The target is hemerythrin from Terasakiella, possibly a single domain of the protein.

Target sequence: MIKIEWDDYLATGIDVIDMDHKILLGLINQVFDVGVEKDDAKLTLILESLADYVDEHFKREEILMQICGYKNLEEHKEKHRKITETVQGLFKIYQTNPALVNIDGFQTFLADWLPTHILNEDHGYKDTLLANRDLIEMVKDRI

Starting nanobody (VHH), numbered sequentially along the chain: EVQLVESGGGVVQPGGSLRLSCVASRIISNSNIMAWYRQTPGNQRDWLATIFKGGITTYADSVKGRFTVSRDNAKNTVYLQMNSLRPEDTALYYCRDIRNSYWGQGTLVTVSS

Modelled complex:
Amino acid sequence: MIKIEWDDYLATGIDVIDMDHKILLGLINQVFDVGVEKDDAKLTLILESLADYVDEHFKREEILMQICGYKNLEEHKEKHRKITETVQGLFKIYQTNPALVNIDGFQTFLADWLPTHILNEDHGYKDTLLANRDLIEMVKDRI
Amino acid sequence: EVQLVESGGGVVQPGGSLRLSCVASRIISNSNIMAWYRQTPGNQRDWLATIFKGGITTYADSVKGRFTVSRDNAKNTVYLQMNSLRPEDTALYYCRDIRNSYWGQGTLVTVSS
Repeated sequence: MIKIEWDDYLATGIDVIDMDHKILLGLINQVFDVGVEKDDAKLTLILESLADYVDEHFKREEILMQICGYKNLEEHKEKHRKITETVQGLFKIYQTNPALVNIDGFQTFLADWLPTHILNEDHGYKDTLLANRDLIEMVKDRI
Repeated sequence: EVQLVESGGGVVQPGGSLRLSCVASRIISNSNIMAWYRQTPGNQRDWLATIFKGGITTYADSVKGRFTVSRDNAKNTVYLQMNSLRPEDTALYYCRDIRNSYWGQGTLVTVSS
């Protein structure tokens, strides 16, 4: 397992999205902290919170990409769907039998995936979303 | 629709403590995700802390160890306990219900000697 630190080059420049990314980073690091302590009850709550928040974050991203007319929206949504299935599927297995889940491997996977997804995929929408800041400002407090 | 009202702000000396409250117009269940933010003039809102289902919390590095978020679902209230306050903590403080994207009006905290 590895802790990740926020670095400013991860920023998309879209405040609500950058805040989501910092929160997700924090949850991934808590899987590290609690996984070392082997507290299964607390780990269950963190994994559930992570699965829920990933879903909320992707909904916000996808709404913003849609209203701004991002041309690669459908490809981006598919990558969101795949990671959502992985996170939710693993959480369901963990609830049934924690011993079947490699928590160290899962935490390391997410700690690598999140920065990589931000830089390779989310930065792809930067120009489109930033060109539509006025539209984003109209809706950001509602998403 | 949820309406959020922050209170508990005021003037405090450096090193002091305050507890902010955020009261919701509808029942806040453990399934709601609630967060605290602050804003200084001329700047965007900064995220401070989030509280999730079951009392799981996350904090921004700038407040970790000094601020504590908690909730009392029976009172439809989320709290922000702020300790070891510094002049740079002076701001308008907001709560937010993330799932429904509702914001409060804010409560002002001033830290000065």

All structures and binding outcomes described here are computed, and none has been measured.

## Variant 1: T58Q

The binder's T58, in CDR2, rests against target L27. Swapping it for glutamine leaves predicted binding essentially unchanged, so the starting design remains the reference, the design each new variant is built on and compared with.

Q58 lies against target I23 and G26 and hydrogen bonds to the I23 backbone. Meanwhile, binder F52 loses contact with target Y53, and binder W103 loses its hydrogen bond to target D141. The gains and losses may simply cancel.

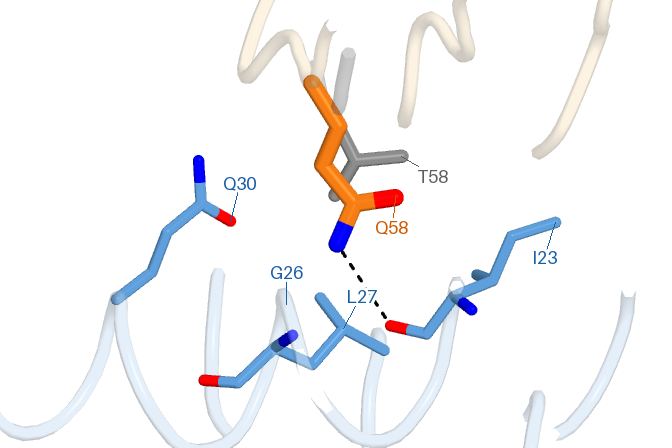
T58Q beside target I23, G26, L27 and Q30, with the old side chain gray, the new one orange and target residues blue. The close-ups each come from a single predicted structure, whose polar contacts are dashed; the text counts only contacts that most of the models share.

## Variant 2: R96D

In CDR3, R96 hydrogen bonds to the backbone of I143, the target's last residue. With aspartate here, predicted binding is greatly reduced, and the swap is dropped.

No reliable bound structure emerges. Aspartate is much shorter than arginine and cannot donate a hydrogen bond, so it probably has no way to hold the end of the target chain.

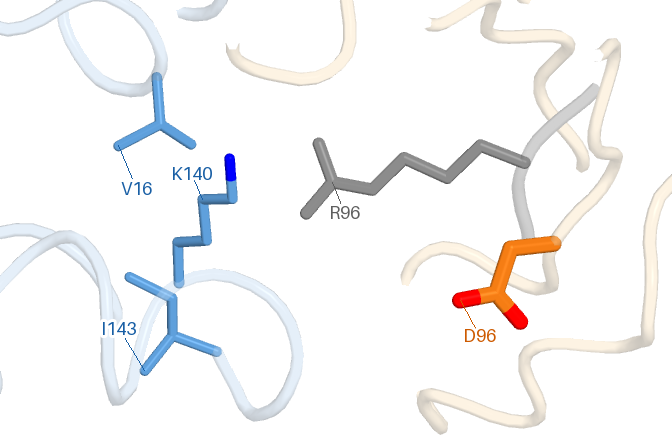
R96D with target V16, K140 and I143.

## Variant 3: N30D

N30 sits in CDR1 and has no consistent contact with the target. Changed to aspartate, it gives a variant that comes out ahead in the prediction and becomes the reference.

D30 makes no lasting contact either, so the interface does not explain the gain.

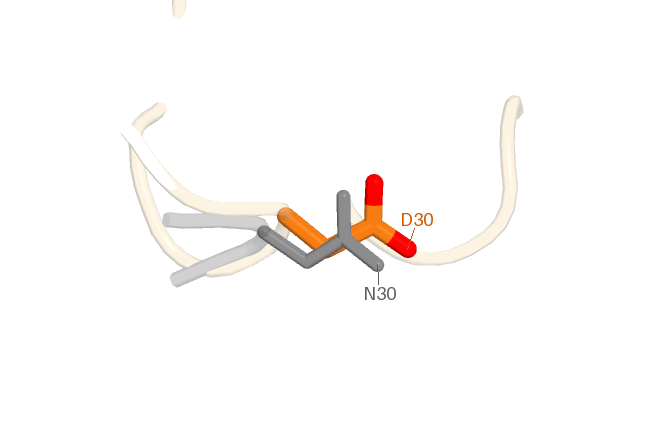
N30D, with no target residue near enough to be drawn.

## Variant 4: F52V

The ring of F52, in CDR2, nestles among target I23, L27, S49 and Y53. The swap to valine is predicted to be strongly deleterious and is not kept.

The variant cannot be placed on the target with confidence. Valine is still hydrophobic, but it is probably too small to span this patch and would leave a gap in the middle of the interface.

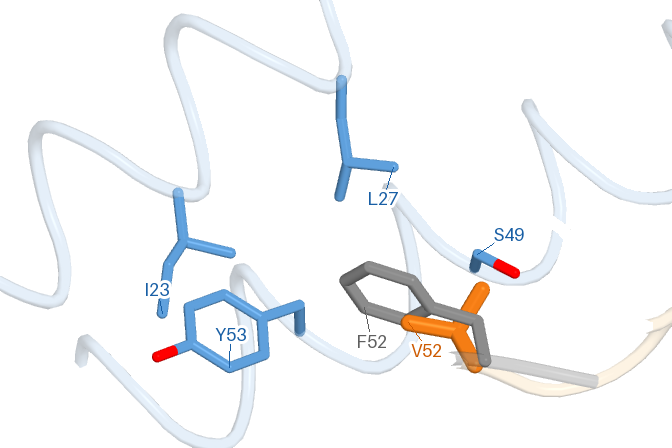
F52V laid onto the earlier design's pose, with target I23, L27, S49 and Y53.

## Variant 5: G54L and T58Y

Both swaps are in CDR2, where G54 grazes target L45 and T58 now lies against target G26 and L27. The pair comes out far behind in the prediction, and the reference stands.

There is no dependable model of the complex to inspect. A tyrosine might crowd the target helix, and leucine might strain a turn that suits glycine, but this variant cannot separate the two effects.

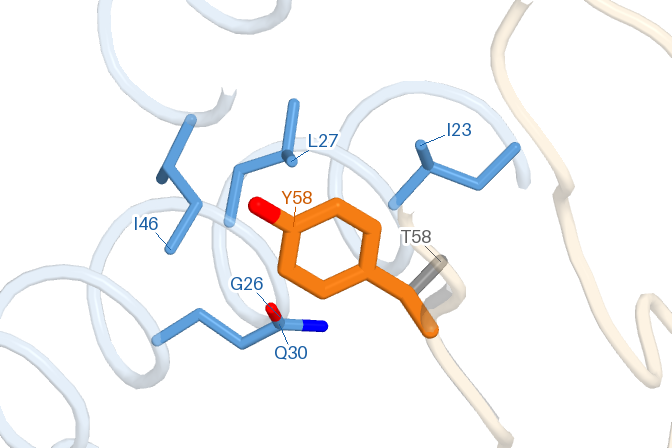
T58Y laid onto the earlier design's pose, with target I23, G26, L27, Q30 and I46.

## Variant 6: R96D

This swap returns, now on the reference carrying D30. Here binder R96 still hydrogen bonds to the target's I143 backbone, but also sits near the like charge of target R60. Predicted binding is again sharply reduced, and arginine stays.

No convincing bound arrangement is found. Any relief from repulsion with R60 seems to count for less than arginine's reach and hydrogen bonding.

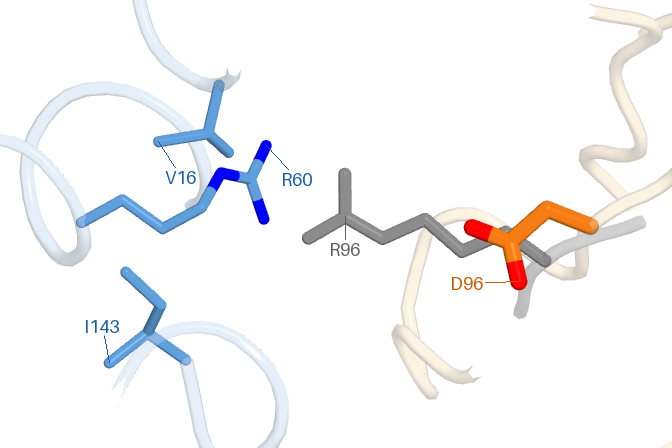
R96D with target V16, R60 and I143.

## Variant 7: K53H

K53, in CDR2, lies along target E48 and forms a salt bridge with it. Histidine in its place is predicted to be deleterious, so lysine is retained.

H53 touches target E48 and S49, makes a backbone hydrogen bond with S49 and hydrogen bonds to target D52. Binder S101 also gains a hydrogen bond to the target's R142 backbone. The salt bridge is gone, however, and a mostly neutral histidine probably suits this acidic surface less well than lysine.

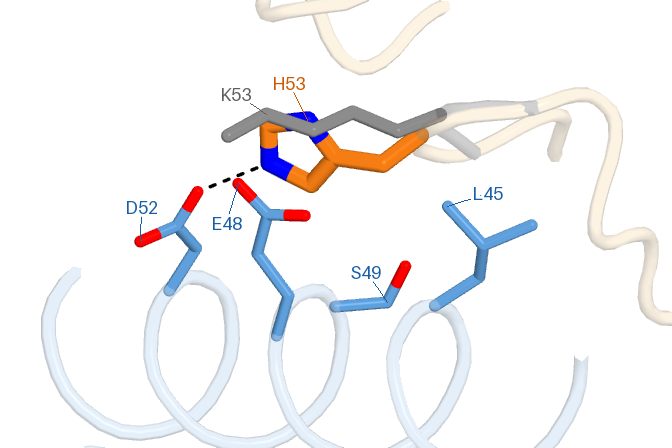
K53H with target L45, E48, S49 and D52.

## Variant 8: F52Y and I56M

Binder F52 covers target I23, L27, S49 and Y53, while I56, also in CDR2, leans on target K42, L45 and I46. Together, these swaps leave predicted binding heavily reduced, and neither is carried forward.

The prediction settles on no trustworthy complex. Tyrosine may push a hydroxyl into a largely nonpolar site, and flexible methionine may fit less snugly than branched isoleucine. Either or both could be responsible.

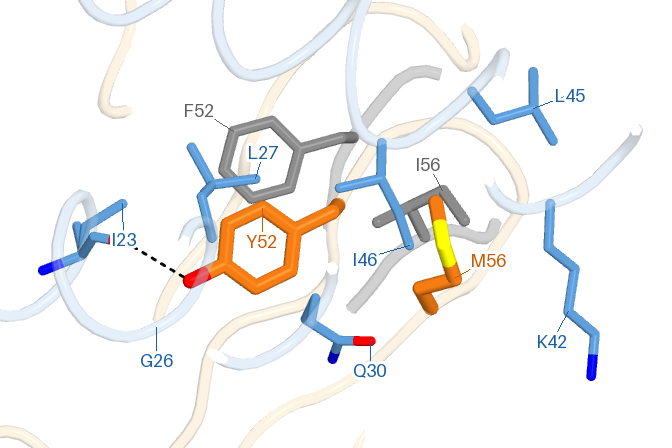
F52Y and I56M with target I23, G26, L27, Q30, K42, L45 and I46.

## Variant 9: T58V

Binder T58, which rests on target G26 and L27, is changed to valine. Predicted binding is greatly improved, and this variant takes over as the reference.

V58 sits against target I23 and L27. Valine has nearly the shape of threonine, with a methyl replacing the hydroxyl, so it likely matches these aliphatic neighbors without adding bulk. That would also explain why polar glutamine brought no benefit. The gain comes even though binder I33, Q44 and W47 lose their packing against target Y53, D15 and K22, respectively.

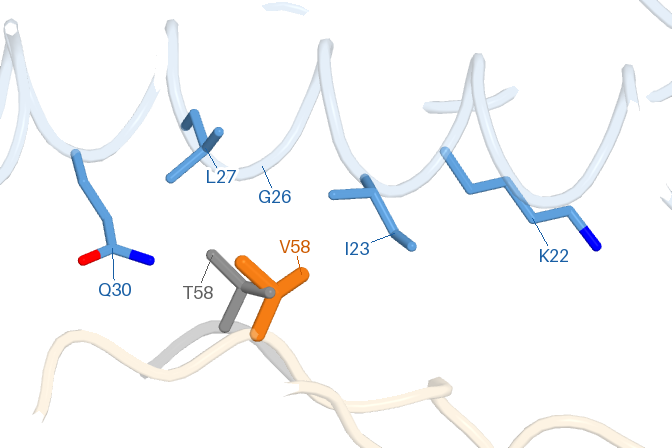
T58V with target K22, I23, G26, L27 and Q30.

## Variant 10: I98W

In CDR3, I98 presses against target Y53. The tryptophan variant falls far behind in the prediction and is set aside.

W98 keeps the Y53 contact and also reaches target M19 and R60, while binder I56 slips away from target K42. The large, rigid ring may fit only by shifting the rest of the binder. Touching more of the target need not mean fitting it better.

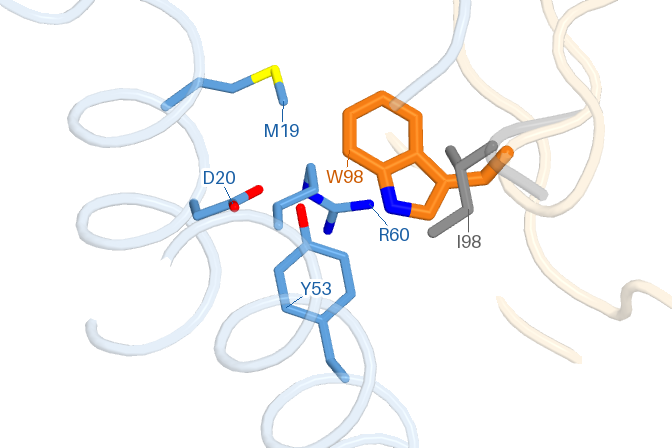
I98W with target M19, D20, Y53 and R60.

## Variant 11: F52V

This swap is repeated with V58 in place, where binder F52 still lies among target I23, L27, S49 and Y53. Once more it is predicted to be severely deleterious, and phenylalanine remains.

The binder again has no well-defined position on the target. The nearby V58 apparently cannot make up for the missing ring.

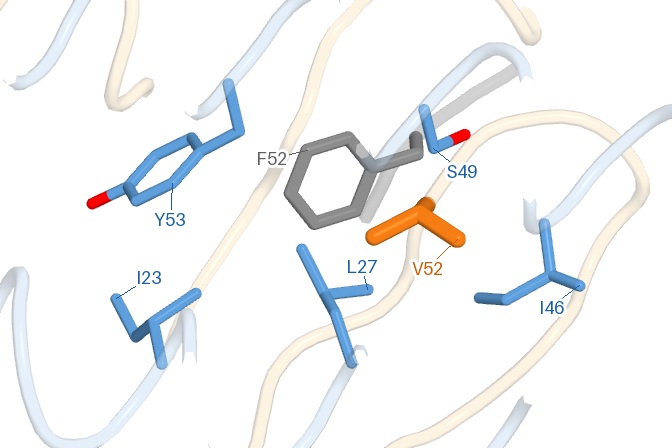
F52V with target I23, L27, I46, S49 and Y53.

## Variant 12: I56A and T57R

Binder I56 contacts target K42, L45 and I46, and its CDR2 neighbor T57 makes a backbone hydrogen bond with target Q30. With both swapped, predicted binding is much reduced, so the reference is kept.

A56 only brushes target L27, Q30 and I46, and R57 has just a glancing contact with Q30. Binder V58 also comes off target L27. This whole stretch of CDR2 seems to loosen, although the loss cannot be assigned to one swap.

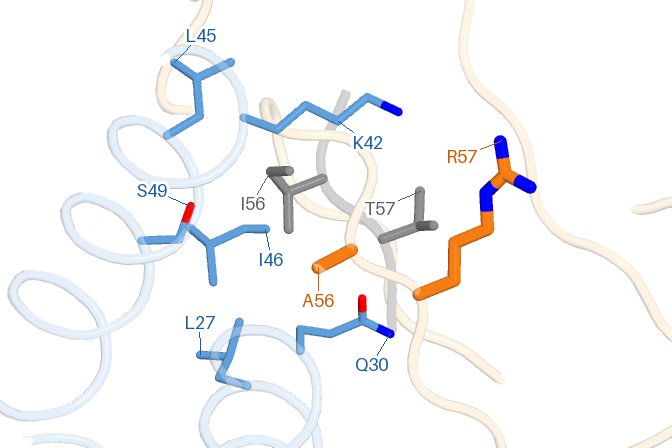
I56A and T57R with target L27, Q30, K42, L45, I46 and S49.

## Variant 13: D30G

Binder D30, which has no stable contact with the target, is replaced by glycine. The swap is predicted to be roughly neutral, and the reference keeps D30.

G30 does not engage the target either, though binder I33 regains contact with target Y53. Since glycine does about as well, the earlier benefit of N30D is unlikely to depend on negative charge alone.

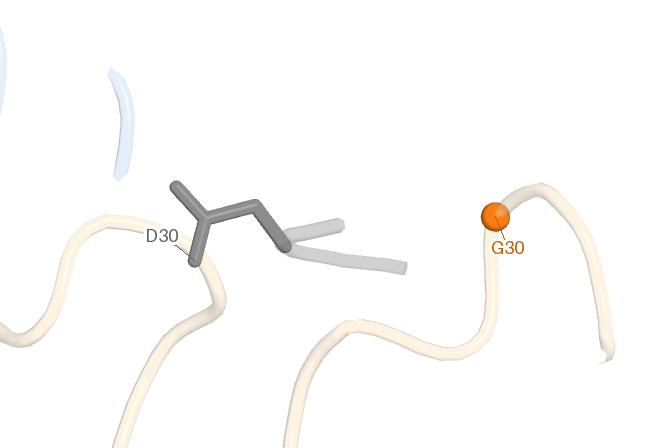
D30G, with the old binder laid onto the new pose and no target residue close enough to show.

## Variant 14: K53H and I56Y

In the reference, binder K53 forms its salt bridge with target E48, and binder I56 rests on target K42, L45 and I46. This combination comes out a long way behind in the prediction and is discarded.

No credible complex is obtained. K53H alone cost less on an earlier reference, which suggests that a bulky tyrosine at 56 adds to the damage, but I56Y has not been tested by itself.

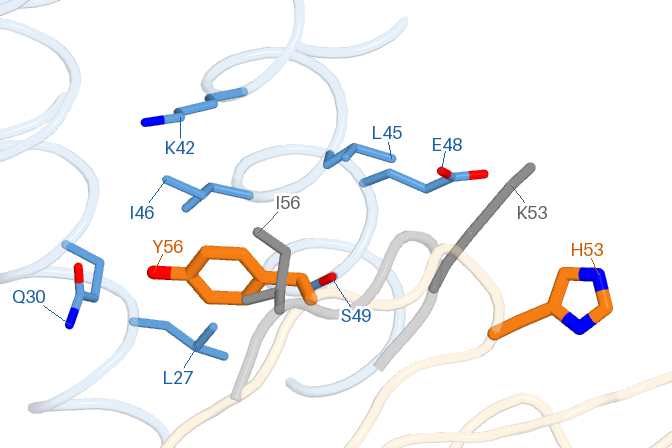
I56Y and K53H with target L27, Q30, K42, L45, I46, E48 and S49.

## Variant 15: T50V and I98M

T50, in CDR2, only skims target I23, while I98, in CDR3, lies against target Y53. Predicted binding is improved by the pair, and both swaps enter the reference.

V50 now sits firmly on target I23, another exchange of hydroxyl for methyl beside a nonpolar residue. M98 rests on target M19 instead of Y53, and its slim, flexible chain may adapt where tryptophan could not. How the gain divides between the swaps is unknown.

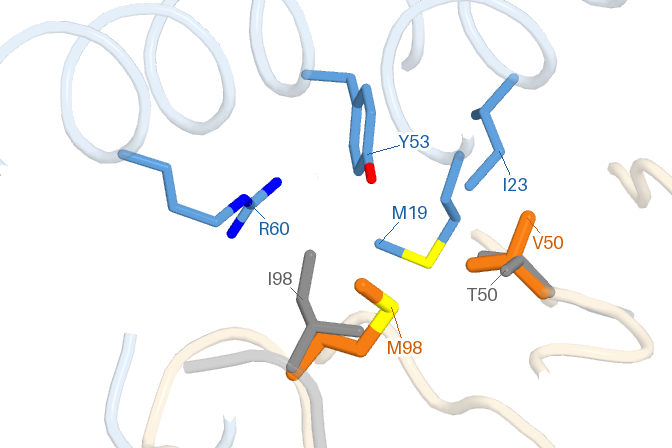
I98M and T50V with target M19, I23, Y53 and R60.

## Variant 16: F52Y and R99Y

Binder F52 occupies its site among target I23, L27, S49 and Y53, and R99, in CDR3, forms salt bridges with target D52 and E56. Making both tyrosine is predicted to be highly deleterious, and the reference holds.

The modeled placement is too uncertain to read contacts from. Tyrosine at 99 cannot form the salt bridges, and the extra hydroxyl at 52 may be hard to bury. Neither swap has been tested alone.

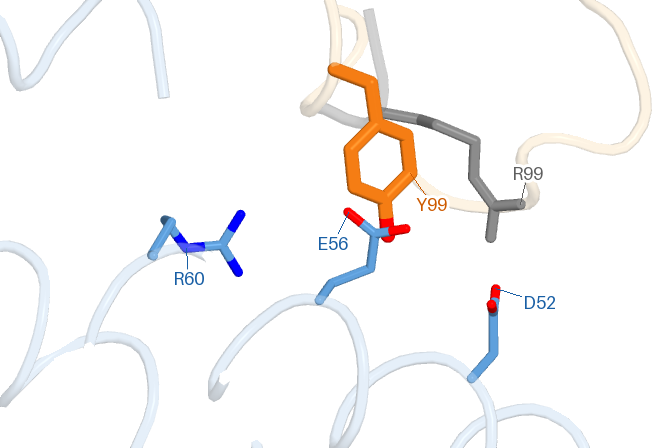
R99Y laid onto the earlier design's pose, with target D52, E56 and R60.

## Variant 17: I33Q and G54L

I33, in CDR1, makes only light contact with target D52, Y53 and E56, and binder G54 grazes target L45. The variant comes out behind in the prediction and is not adopted.

Q33 hydrogen bonds to target E56 and L54 settles against target L45, but binder R99 loses its salt bridge with target D52. Glutamine may disturb arginine's fit at this acidic patch, though G54L could also contribute. Because a bound structure survives with L54, T58Y becomes the likelier cause of the larger loss in variant 5.

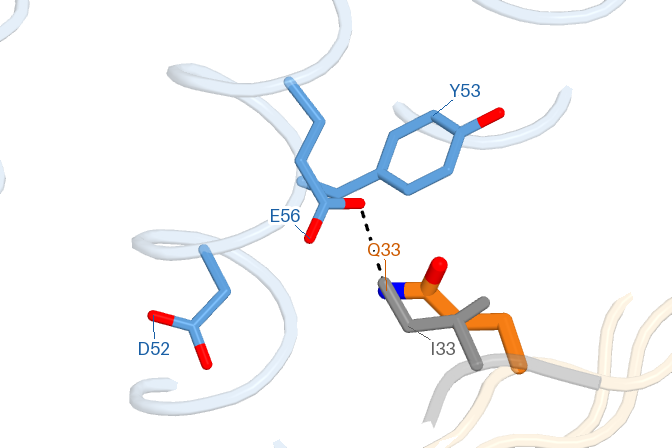
I33Q with target D52, Y53 and E56.

The best design overall is variant 15, which carries N30D, T50V, T58V and I98M. It comes out far ahead of the start in the prediction, with a confidently modeled interface.

Final sequence: EVQLVESGGGVVQPGGSLRLSCVASRIISDSNIMAWYRQTPGNQRDWLAVIFKGGITVYADSVKGRFTVSRDNAKNTVYLQMNSLRPEDTALYYCRDMRNSYWGQGTLVTVSS

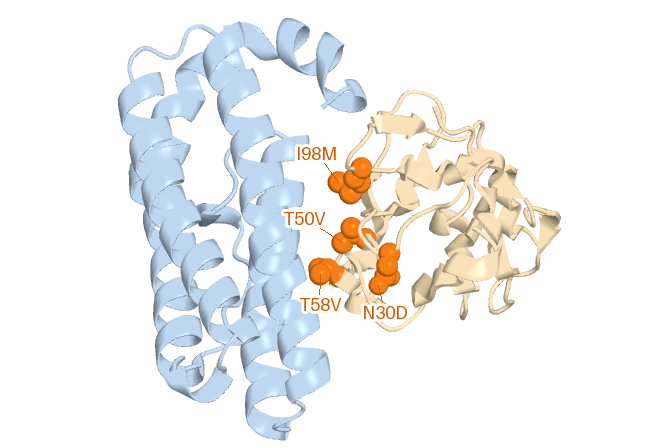
The final complex, with the target pale blue, the binder pale orange and side chains that differ from the start as orange spheres.

The predictions favor close-fitting hydrophobic side chains over the target's M19, I23 and L27. The binder's phenylalanine at 52 is central, spanning target I23, L27, S49 and Y53, and valine at 58 is the clearest single gain. Valine at 50 and methionine at 98 are favored as a pair, alongside framework Y37 and W47. Binder I56 covers target K42, L45 and I46, with the T57 backbone bonded to target Q30, and every variant replacing I56 fares badly, though always with a second swap.

Around that core, the predictions favor positive charges facing the target's acidic residues: binder K53 at E48, R99 at D52 and E56, and R45 at D141. Arginine is also preferred to aspartate at binder position 96. Near the target's C terminus, binder Q44 hydrogen bonds to E137 and K140, while binder W103 and S101 hold D141 and R142. Of these anchors, only K53 and R96 are tested by single swaps.

The changes to avoid, on these predictions, are shrinking binder F52, putting tryptophan at 98, making 96 acidic, and trading a salt bridge for neutral hydrogen bonds. Tyrosine at 52, 56, 58 or 99 is also suspect, on the weaker evidence of paired swaps.